Antibody design notes: VRR-NUC domain protein

The target is the VRR-NUC domain protein from Gemmata sp. SH-PL17.

Target sequence: MLTQAGVNPVLGLSEAKFQSKVTALATAEGWEWFHVYDSRLCPAGFPDLVVIRTGVLVVAELKVGRNKTTADQEKWLALFESIAGTRVFRWRPEHWFAIYAELTGKRN

Starting antibody, HC variable domain followed by LC variable domain: VH: EVQLQQSGTVLARPGASVKMSCEASGYSFTYATVHWVKQRPGQGLEWIGAIYLARGATSYIQKFKGKAKLTAVTSTTSVYMELSSLTNEDSAVYYCTLNLLNSPDTYWGQGTLVTVSA VL: EIVLTQSPVTLSVTPGDSVSLSCRASRDDDILPHWFQQTSHESPRLLIKYASELVSGIPSRFSGSGSGTDFTLSINSVETEDFGMYFCQQSFDITYTFGGGTKLEIK

The predicted pose of the binder on its target:
């Protein structure tokens, strides 16, 4: 299991390693996902991660440490959030129990 | 304006249970966690646990597993904490706090005083 | 569980003094504690997020610093409304913890 009682598997990880844990969970739970490998070739601020399965779209920025979302990133997140039913997040490692709940669909 | 309103003072006997509430207003809270914090008179703050409102997932510190139970009503801004098998050690002020996943903001309720006495 | 140790337990000062309050984490897992103030018998309020980010509306005499396991809340020129309890909190593990608190009192 990617989660155990009293253990946060993404605590202390770099943003890249944090992203890898999120996408591994998404794969294990039957999602398709996409992330931008080289943002310099994309519009400024496009979200780090798009996660989708039939009828459900999740769009997320991933941040670690003192890093904050940029104004360009916030613009893109607001555009996605304006689409009804799209789930938009600013995920950080401390949100892991919520991330796990979202991707597994589990309660408690 | 986000506001957290907690239920009123509880007087209880040892061995009983109490269920207290925390209601958030002024914002949609689907992507929020509600946390509960205990403070005995003249003492520090003690984290009890949290509930993720979108999915009902909970997390508790070990001391409060089996002691505290957090629930939320579907489609709700209301969260409940039930404390069971009350003892004098449970006499405290209990705060709820609201943490937004998509914002740096954190909000505190006014506290609920629980007094356990024979 | 990540333990936060605050020192000193009590700090007695005169208004106008500058002070530093310590919070030490038991683990170095990129933990960036938050700082809360509790004056009188009211609910705590957030002063500093992520070790150093001053919350909107909090006076600039408050600042936070530190990295690794050692973190500091600084108050430049203490004012009379600043007396009370100060707590650090970690919110990075699945279970959160608070430090034991530092009481700032008038000398």
């Amino acid at each position: 299991m990617l989660t155990q009682a009293g253990v946060n598997p993404v605590l202390g990880l770099s943003e890249a390693k944090f992203q890898s844990k999120v996408t591994a969970l998404a794969t294990a739970e039957g999602w398709e996902w996409f992330h931008v490998y080289d943002s310099r070739l994309c519009p400024a601020g496009f979200p780090d991660l798009v996660v989708i399965r039939t009828g459900v779209l999740v769009v997320a920025e991933l941040k670690v440490g003192r890093n904050k979302t940029t104004a360009d990133q916030e613009k893109w997140l607001a555009l996605f959030e304006s689409i009804a039913g799209t789930r938009v997040f600013r995920w950080r490692p401390e949100h892991w129990f919520a991330i796990y709940a979202e991707l597994t669909g589990k309660r408690n | 304006e986000v506001q957290l309103q907690q239920s009123g003072t509880v007087l209880a006997r040892p061995g009983a249970s109490v269920k207290m509430s925390c209601e958030a207003s002024g914002y949609s809270f689907t992507y929020a966690t509600v946390h509960w914090v205990k403070q005995r008179p003249g003492q520090g703050l003690e984290w009890i646990g949290a509930i993720y409102l979108a999915r009902g997932a909970t997390s508790y510190i070990q001391k409060f597993k089996g002691k505290a139970k957090l629930t939320a009503v579907t489609s709700t801004t209301s969260v409940y904490m039930e404390l069971s098998s009350l003892t004098n050690e449970d006499s405290a002020v209990y705060y709820c706090t609201l943490n937004l996943l998509n914002s740096p903001d954190t909000y505190w309720g006014q506290g609920t005083l629980v007094t356990v006495s024979a | 569980e990540i333990v936060l140790t605050q020192s000193p337990v009590t700090l007695s000062v005169t208004p106008g003094d500058s002070v530093s309050l310590s919070c030490r984490a038991s683990r170095d897992d990129d933990i960036l504690p938050h700082w809360f103030q509790q004056t009188s018998h009211e609910s705590p309020r957030l002063l500093i997020k992520y070790a150093s980010e001053l919350v909107s509306g909090i006076p600039s005499r408050f600042s936070g610093s530190g990295s690794g396991t050692d973190f500091t809340l600084s108050i430049n020129s203490v004012e009379t409304e600043d007396f009370g309890m100060y707590f650090c909190q970690q919110s990075f593990d699945i279970t959160y913890t608070f430090g034991g608190g530092t009481k700032l009192e008038i000398k």

The structures and outcomes below are a prediction model's reading of the interface, not laboratory measurements.

Step 1. The replacement was LC L32H, in CDR-L1; antibody residues are numbered here sequentially along each chain. In the starting design, LC Leu32 packed against target Gly65 and Arg66. Histidine at this position was predicted to impair binding, so leucine stayed in the working design. The model did not settle on a way for the variant to sit against the target, so there were no new contacts to compare. A likely reason is polarity: histidine is more polar than leucine and probably suits a packing contact less well.

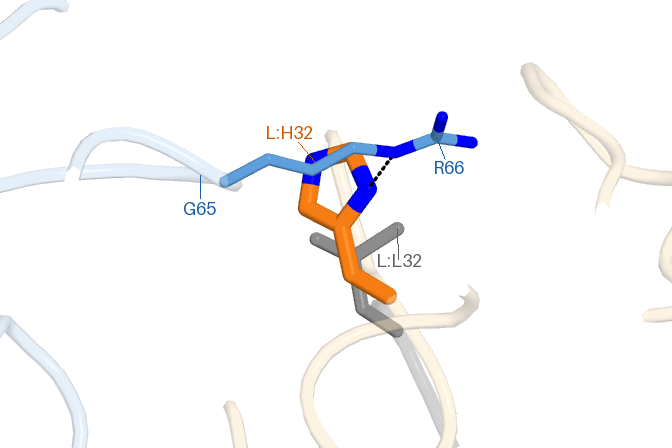
Close-up of LC L32H beside target Gly65 and Arg66, with the old side chain in gray, the new one in orange and the target residues in blue. These views use one predicted model apiece and draw its polar contacts as dashes; some don't hold up in repeat predictions, and the text doesn't count them.

Step 2. The replacement was HC N102W, in CDR-H3. The side chain of HC Asn102 hydrogen-bonded to the backbone of target Val88 and Arg90, two neighbors on a strand. The change was predicted to impair binding severely, and the working design kept its asparagine. No dependable placement came out for the tryptophan variant. Tryptophan is far bulkier than asparagine and lacks its amide group, so it probably could not take over the same hydrogen bonds in the same space.

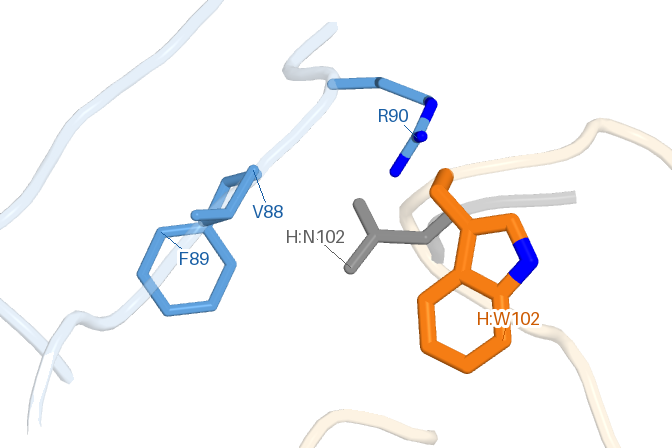
Close-up of HC N102W with target Val88, Phe89 and Arg90.

Step 3. The replacement was LC D93N, in CDR-L3. LC Asp93 sat near target Gly6, Val7, Asn8 and Leu11 but made only marginal contact with them. Binding was predicted to be strongly impaired by the change, and aspartate was retained. The model was unsure where the variant would sit. Asparagine is almost the same size as aspartate but has no negative charge, so the charge may matter here. The slight contacts of the old residue do not show how.

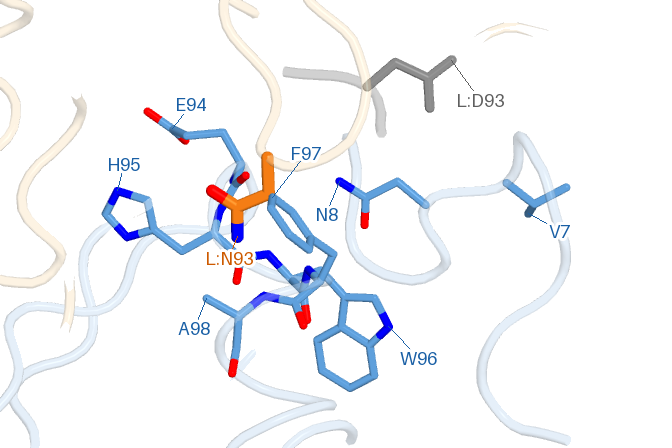
Close-up of LC D93N, with the variant laid onto the earlier design's pose, near target Val7, Asn8, Glu94, His95, Trp96, Phe97 and Ala98.

Step 4. Two replacements were made together, HC T33R + LC Y50L. HC Thr33, in CDR-H1, packed on target Phe97. LC Tyr50, in CDR-L2, hydrogen-bonded to target Arg92 and Glu94 and also packed on Arg92. The pair was predicted to impair binding by a wide margin, and neither change was carried forward. The variant had no reliable pose. Leucine cannot form side-chain hydrogen bonds as tyrosine can, and arginine puts a long, charged group where a small one had met an aromatic ring. Either change could have done the harm, and this step cannot separate them.

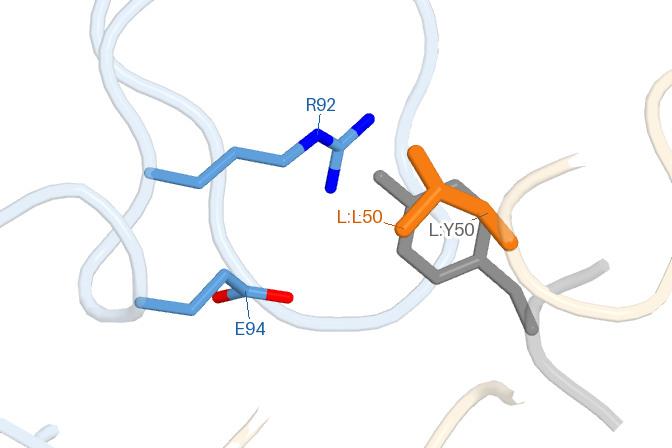
Close-up of LC Y50L with target Arg92 and Glu94.

Step 5. The replacement was LC F92Y, in CDR-L3. LC Phe92 packed on target Leu11 and Glu94, while its backbone hydrogen-bonded to target Asn8. The change was predicted to leave binding about the same, and the working design kept phenylalanine. Tyrosine preserved the backbone hydrogen bond and the packing on Leu11 but no longer packed on Glu94. The two side chains differ only by a hydroxyl group, which probably explains why so little changed.

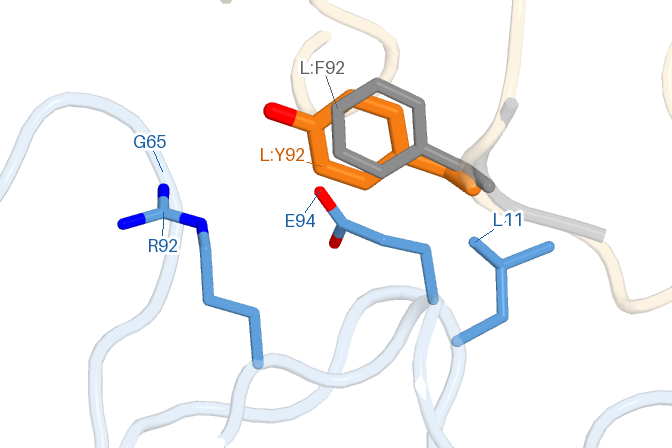
Close-up of LC F92Y with target Leu11, Gly65, Arg92 and Glu94.

Step 6. The replacement was LC F92D, at the same CDR-L3 position. The working design still had LC Phe92, with its packing on target Leu11 and Glu94 and its backbone hydrogen bond to Asn8. Aspartate was predicted to improve binding, and it was carried into the working design. The new residue held no steady contact with the target. The pose shifted: LC Ile94 now packed on target Phe97, while LC Tyr50 lost its hydrogen bond to Arg92. The contacts at position 92 do not explain the gain, though the shift may have helped by bringing Ile94 to an aromatic neighbor.

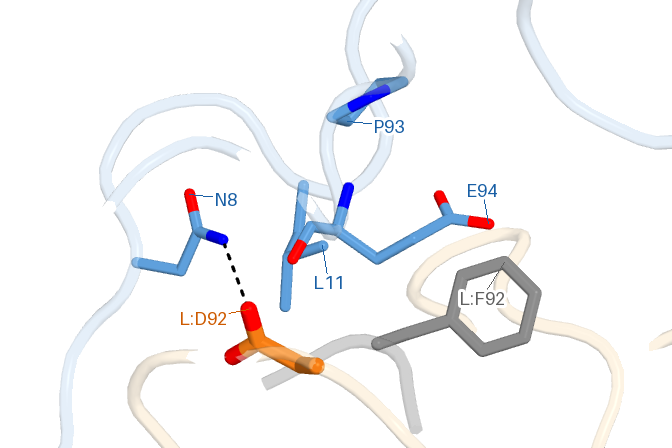
Close-up of LC F92D with target Asn8, Leu11, Pro93 and Glu94.

Step 7. The replacement was LC D30G, in CDR-L1. In the working design, LC Asp30 came only marginally close to target Gly65. Removing its side chain was predicted to impair binding severely, and aspartate was kept. LC Gly30 lay near target Gly12 with little real contact, while LC Ile94 picked up packing on target Gly6 and Val7. Those extra contacts did not offset the change. Glycine removes a negative charge and adds backbone flexibility, either of which may have mattered, but the contacts themselves do not account for so large an effect.

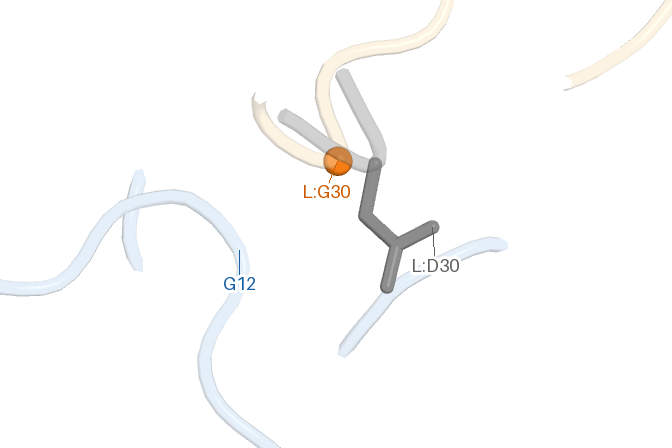
Close-up of LC D30G with target Gly12.

Step 8. The paired replacements were HC Y52G + LC L32F. HC Tyr52, in CDR-H2, packed on target Phe97, Ala98, Ala101 and Glu102 and hydrogen-bonded to Glu102. LC Leu32 packed on target Arg66. Together the changes were predicted to impair binding strongly, and the working design was left as it was. The model found no stable arrangement for the variant. Glycine has no side chain with which to replace the broad contact of tyrosine, which is a plausible cause, but the share due to LC Phe32 is unknown.

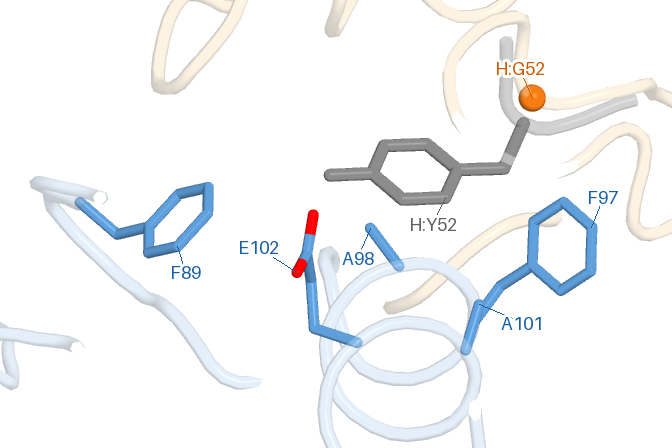
Close-up of HC Y52G, with the variant laid onto the earlier design's pose, near target Phe89, Phe97, Ala98, Ala101 and Glu102.

Step 9. The paired replacements were HC R55Y + LC I94D. HC Arg55, in CDR-H2, formed a salt bridge with target Glu102 and packed on Ala101 and Glu102, although it also lay close to the like-charged Arg87. LC Ile94 packed on target Trp96 and Phe97. A large loss of binding was predicted, and both original residues stayed. The variant's position was left unresolved. Tyrosine cannot form the salt bridge, and aspartate brings charge to an aromatic patch, so both changes look unfavorable, but their effects cannot be told apart here.

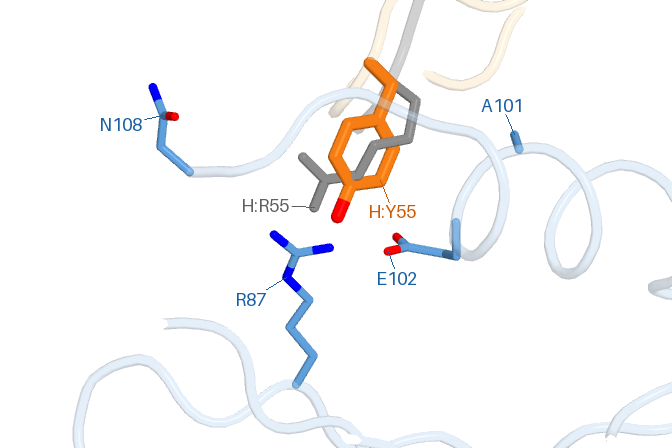
Close-up of HC R55Y, with the variant laid onto the earlier design's pose, near target Arg87, Ala101, Glu102 and Asn108.

Step 10. The paired replacements were HC L101T + LC E53W. HC Leu101, in CDR-H3, packed on target Phe89 and Ala98. LC Glu53, in CDR-L2, formed a salt bridge with target Lys68. The combination was predicted to impair binding, and neither replacement was kept. HC Thr101 made only slight contact with target Phe89 and Arg90, and LC Trp53 packed on Arg66 and Lys68 without the salt bridge. Elsewhere, LC Asp30 gained packing on Gly12 and LC Ile94 on Gly6. The smaller, more polar threonine and the loss of a charge pair are both possible causes.

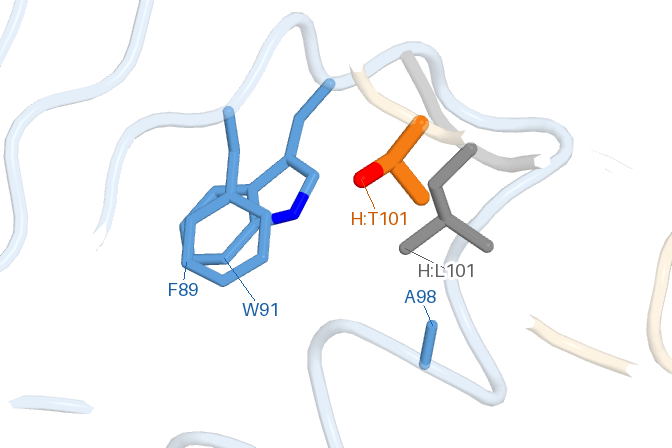
Close-up of HC L101T with target Phe89, Trp91 and Ala98.

Step 11. The replacement was LC I94L, in CDR-L3. LC Ile94 packed on target Trp96 and Phe97. Leucine was predicted to improve binding, and it became part of the working design. LC Leu94 kept both aromatic contacts and added packing on target Tyr100. In the same model, LC His34 hydrogen-bonded to target Glu94 and LC Tyr50 to Arg92. Leucine is the same size as isoleucine but branched differently, and that shape may have suited this nonpolar patch better.

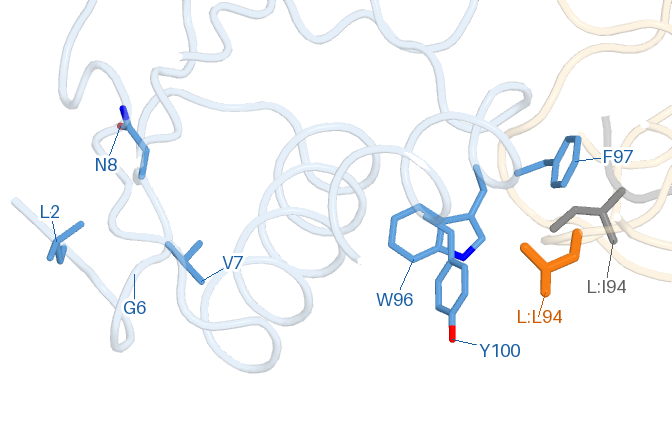
Close-up of LC I94L with target Leu2, Gly6, Val7, Asn8, Trp96, Phe97 and Tyr100.

Step 12. The replacement was HC Y52L, in CDR-H2. HC Tyr52 still packed on target Phe97, Ala98, Ala101 and Glu102 and hydrogen-bonded to Glu102. On its own, this change was predicted to impair binding severely, so tyrosine remained. No trustworthy pose emerged for the variant. Leucine is nonpolar, as much of this surface is, but it has neither an aromatic ring nor a hydroxyl group, which suggests that greasy character alone is not enough here.

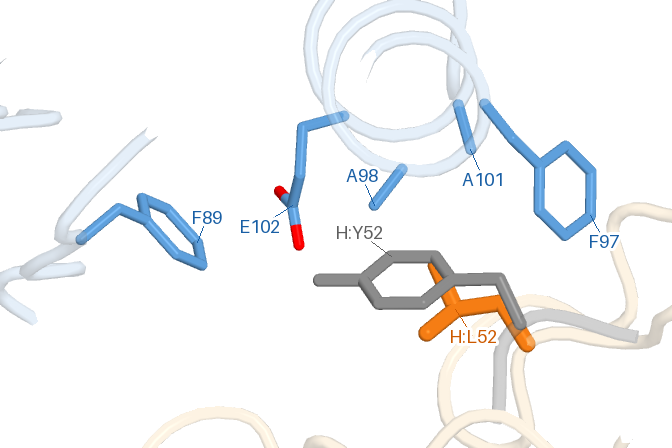
Close-up of HC Y52L, with the variant laid onto the earlier design's pose, near target Phe89, Phe97, Ala98, Ala101 and Glu102.

Step 13. The replacement was LC D30G, now made in the updated working design. There, LC Asp30 packed on target Ser14 and formed a salt bridge with Lys17. The change was again predicted to impair binding strongly, and aspartate stayed. The pose moved, leaving LC Gly30 only lightly touching target Gly12 and Gly65. New contacts formed from LC Asp29, Ile31 and Asp93, but HC Ala50 lost its packing on Phe97, and LC His34 and Tyr50 lost their hydrogen bonds to Glu94 and Arg92. Losing the negative charge opposite Lys17 is a likely contributor in this setting.

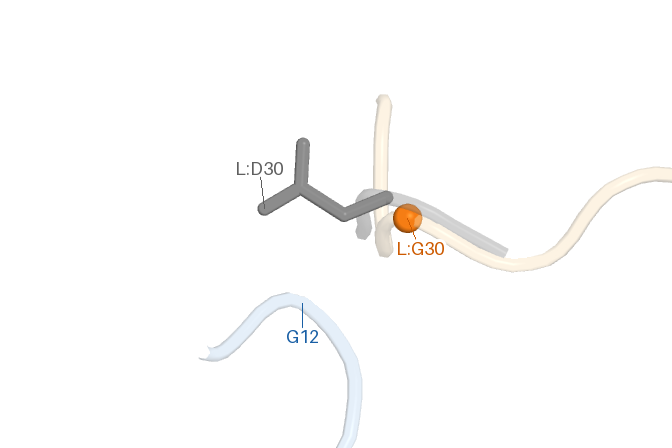
Close-up of LC D30G, with the old binder laid onto the new pose, near target Gly12.

Step 14. The paired replacements were HC Y52K + HC R55V, both in CDR-H2. HC Tyr52 packed on target Phe97, Ala98, Ala101 and Glu102 and hydrogen-bonded to Glu102; HC Arg55 formed a salt bridge with the same glutamate. The pair was predicted to impair binding by a large margin, and the working design did not change. The model could not place the variant with any certainty. Lysine could in principle attract Glu102, but it lacks the aromatic ring of tyrosine, and valine cannot form a salt bridge. The damage cannot be assigned to one of them.

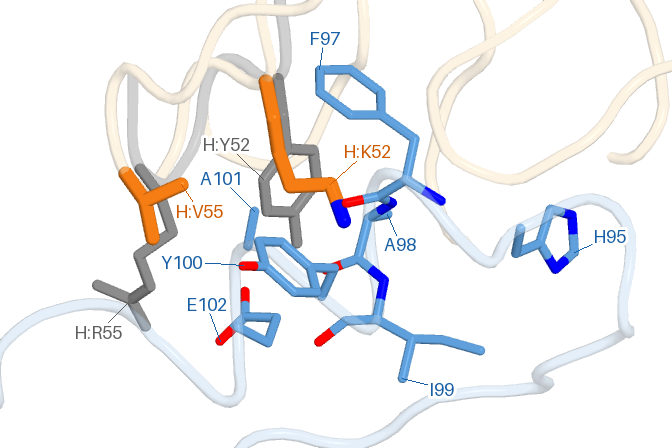
Close-up of HC Y52K + HC R55V, with the variant laid onto the earlier design's pose, near target His95, Phe97, Ala98, Ile99, Tyr100, Ala101 and Glu102.

Step 15. The replacement was LC L94Y, in CDR-L3. LC Leu94 packed on target Trp96, Phe97 and Tyr100. Tyrosine was predicted to impair binding severely, and leucine was kept. LC Tyr94 in fact touched more residues, packing on target Thr3, Gln4, Val7, Asn8, Trp96 and Phe97. Meanwhile, LC Asp30 lost its salt bridge with Lys17, LC His34 its hydrogen bond to Glu94, and HC Ala50 its packing on Phe97. The larger side chain probably gained its own contacts at the expense of others.

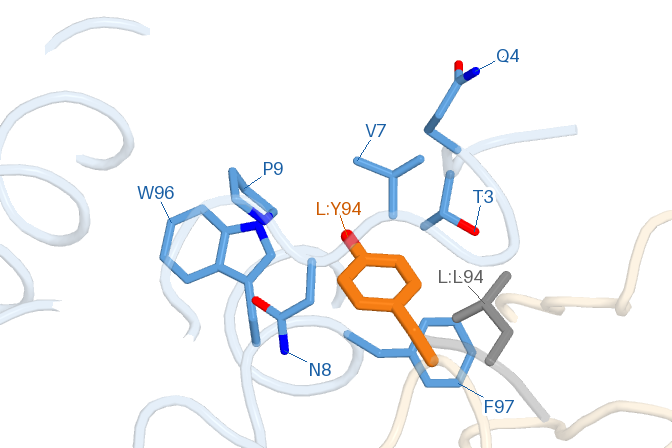
Close-up of LC L94Y with target Thr3, Gln4, Val7, Asn8, Pro9, Trp96 and Phe97.

Step 16. The paired replacements were HC L101I + LC I31N. HC Leu101, in CDR-H3, packed on target Phe89, His95 and Ala98. LC Ile31, in CDR-L1, packed on target Pro93. Together they were predicted to improve binding, and both entered the working design. HC Ile101 kept its packing on His95 and Ala98 but not on Phe89, while the side chain of LC Asn31 hydrogen-bonded to the backbone of target Glu94. That new polar contact may account for some of the gain, though the two changes were never tried separately.

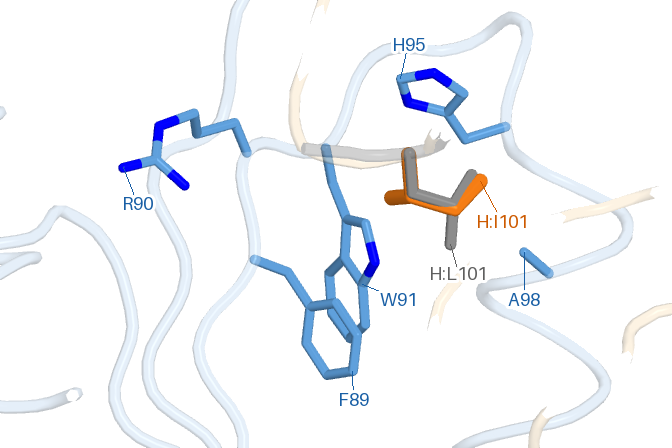
Close-up of HC L101I with target Phe89, Arg90, Trp91, His95 and Ala98.

Step 17. The replacement was LC S52D, in CDR-L2. LC Ser52 hydrogen-bonded to target Arg66. Aspartate was predicted to impair binding strongly, and serine was retained. LC Asp52 did form a salt bridge with Arg66 and packed on it, but the pose shifted. HC Thr33 and Ala50 lost their packing on target Phe97, and LC Asp30 lost its packing on Ser14. The opposite charges matched locally, yet that benefit apparently did not make up for the contacts lost elsewhere.

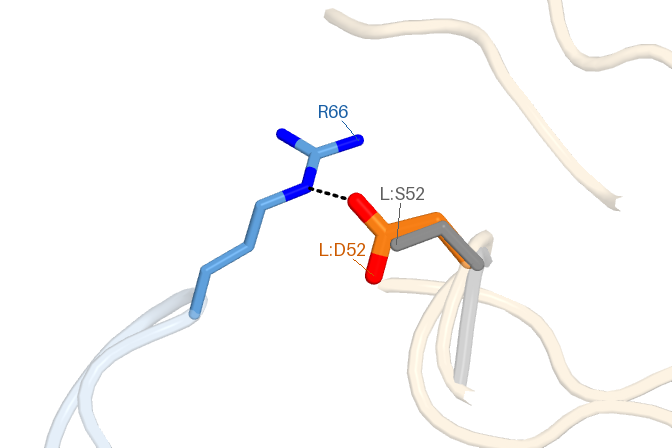
Close-up of LC S52D, with the old binder laid onto the new pose, near target Arg66.

The best design overall was the one reached at step 16, carrying LC F92D, LC I94L, HC L101I and LC I31N. It was predicted to bind far better than the starting antibody.

Final antibody, HC variable domain followed by LC variable domain: VH: EVQLQQSGTVLARPGASVKMSCEASGYSFTYATVHWVKQRPGQGLEWIGAIYLARGATSYIQKFKGKAKLTAVTSTTSVYMELSSLTNEDSAVYYCTLNLINSPDTYWGQGTLVTVSA VL: EIVLTQSPVTLSVTPGDSVSLSCRASRDDDNLPHWFQQTSHESPRLLIKYASELVSGIPSRFSGSGSGTDFTLSINSVETEDFGMYFCQQSDDLTYTFGGGTKLEIK

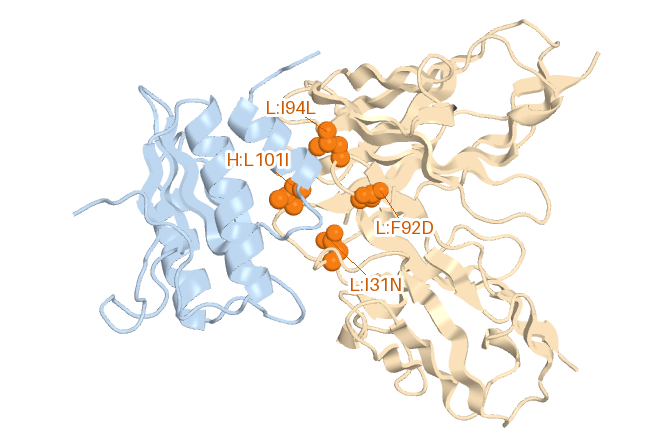
The whole final complex, with the target in pale blue, the binder in pale orange and the side chains that differ from the start shown as orange spheres.

What this target wants from a binder

On the heavy chain, the predictions favored tyrosine at HC 52, where an aromatic ring and a hydroxyl group met target Phe97, Ala98, Ala101 and Glu102. Leucine failed there by itself, and glycine and lysine failed in pairs. Arginine at HC 55 paired with Glu102, and both variants without it did badly, though always alongside another change. HC Asn102 suited the exposed strand backbone at Val88 and Arg90, where tryptophan did not. At HC 101, a branched nonpolar residue looked better than threonine, but that position was never tested alone.

On the light chain, position 94 favored leucine against target Trp96 and Tyr100. Isoleucine was weaker in the predictions, tyrosine was much worse, and aspartate was tested only in a pair. Aspartate was favored at LC 30 and LC 93, and serine at LC 52 opposite Arg66. Leucine was preferred to histidine at LC 32. Aspartate at LC 92 helped for reasons the contacts leave open, and asparagine at LC 31 came with a gain shared with HC L101I. LC Tyr50 and Glu53 made polar or charged contacts worth keeping, although their replacements were tested only in pairs.

The predictions advise against removing the negative charge at LC 30 or LC 93, trading HC Tyr52 for a merely greasy side chain, or putting bulk at HC 102 or LC 94. They also caution against judging a replacement by its own contacts alone: LC Tyr94 and LC Asp52 both gained contacts locally while the interface lost them elsewhere.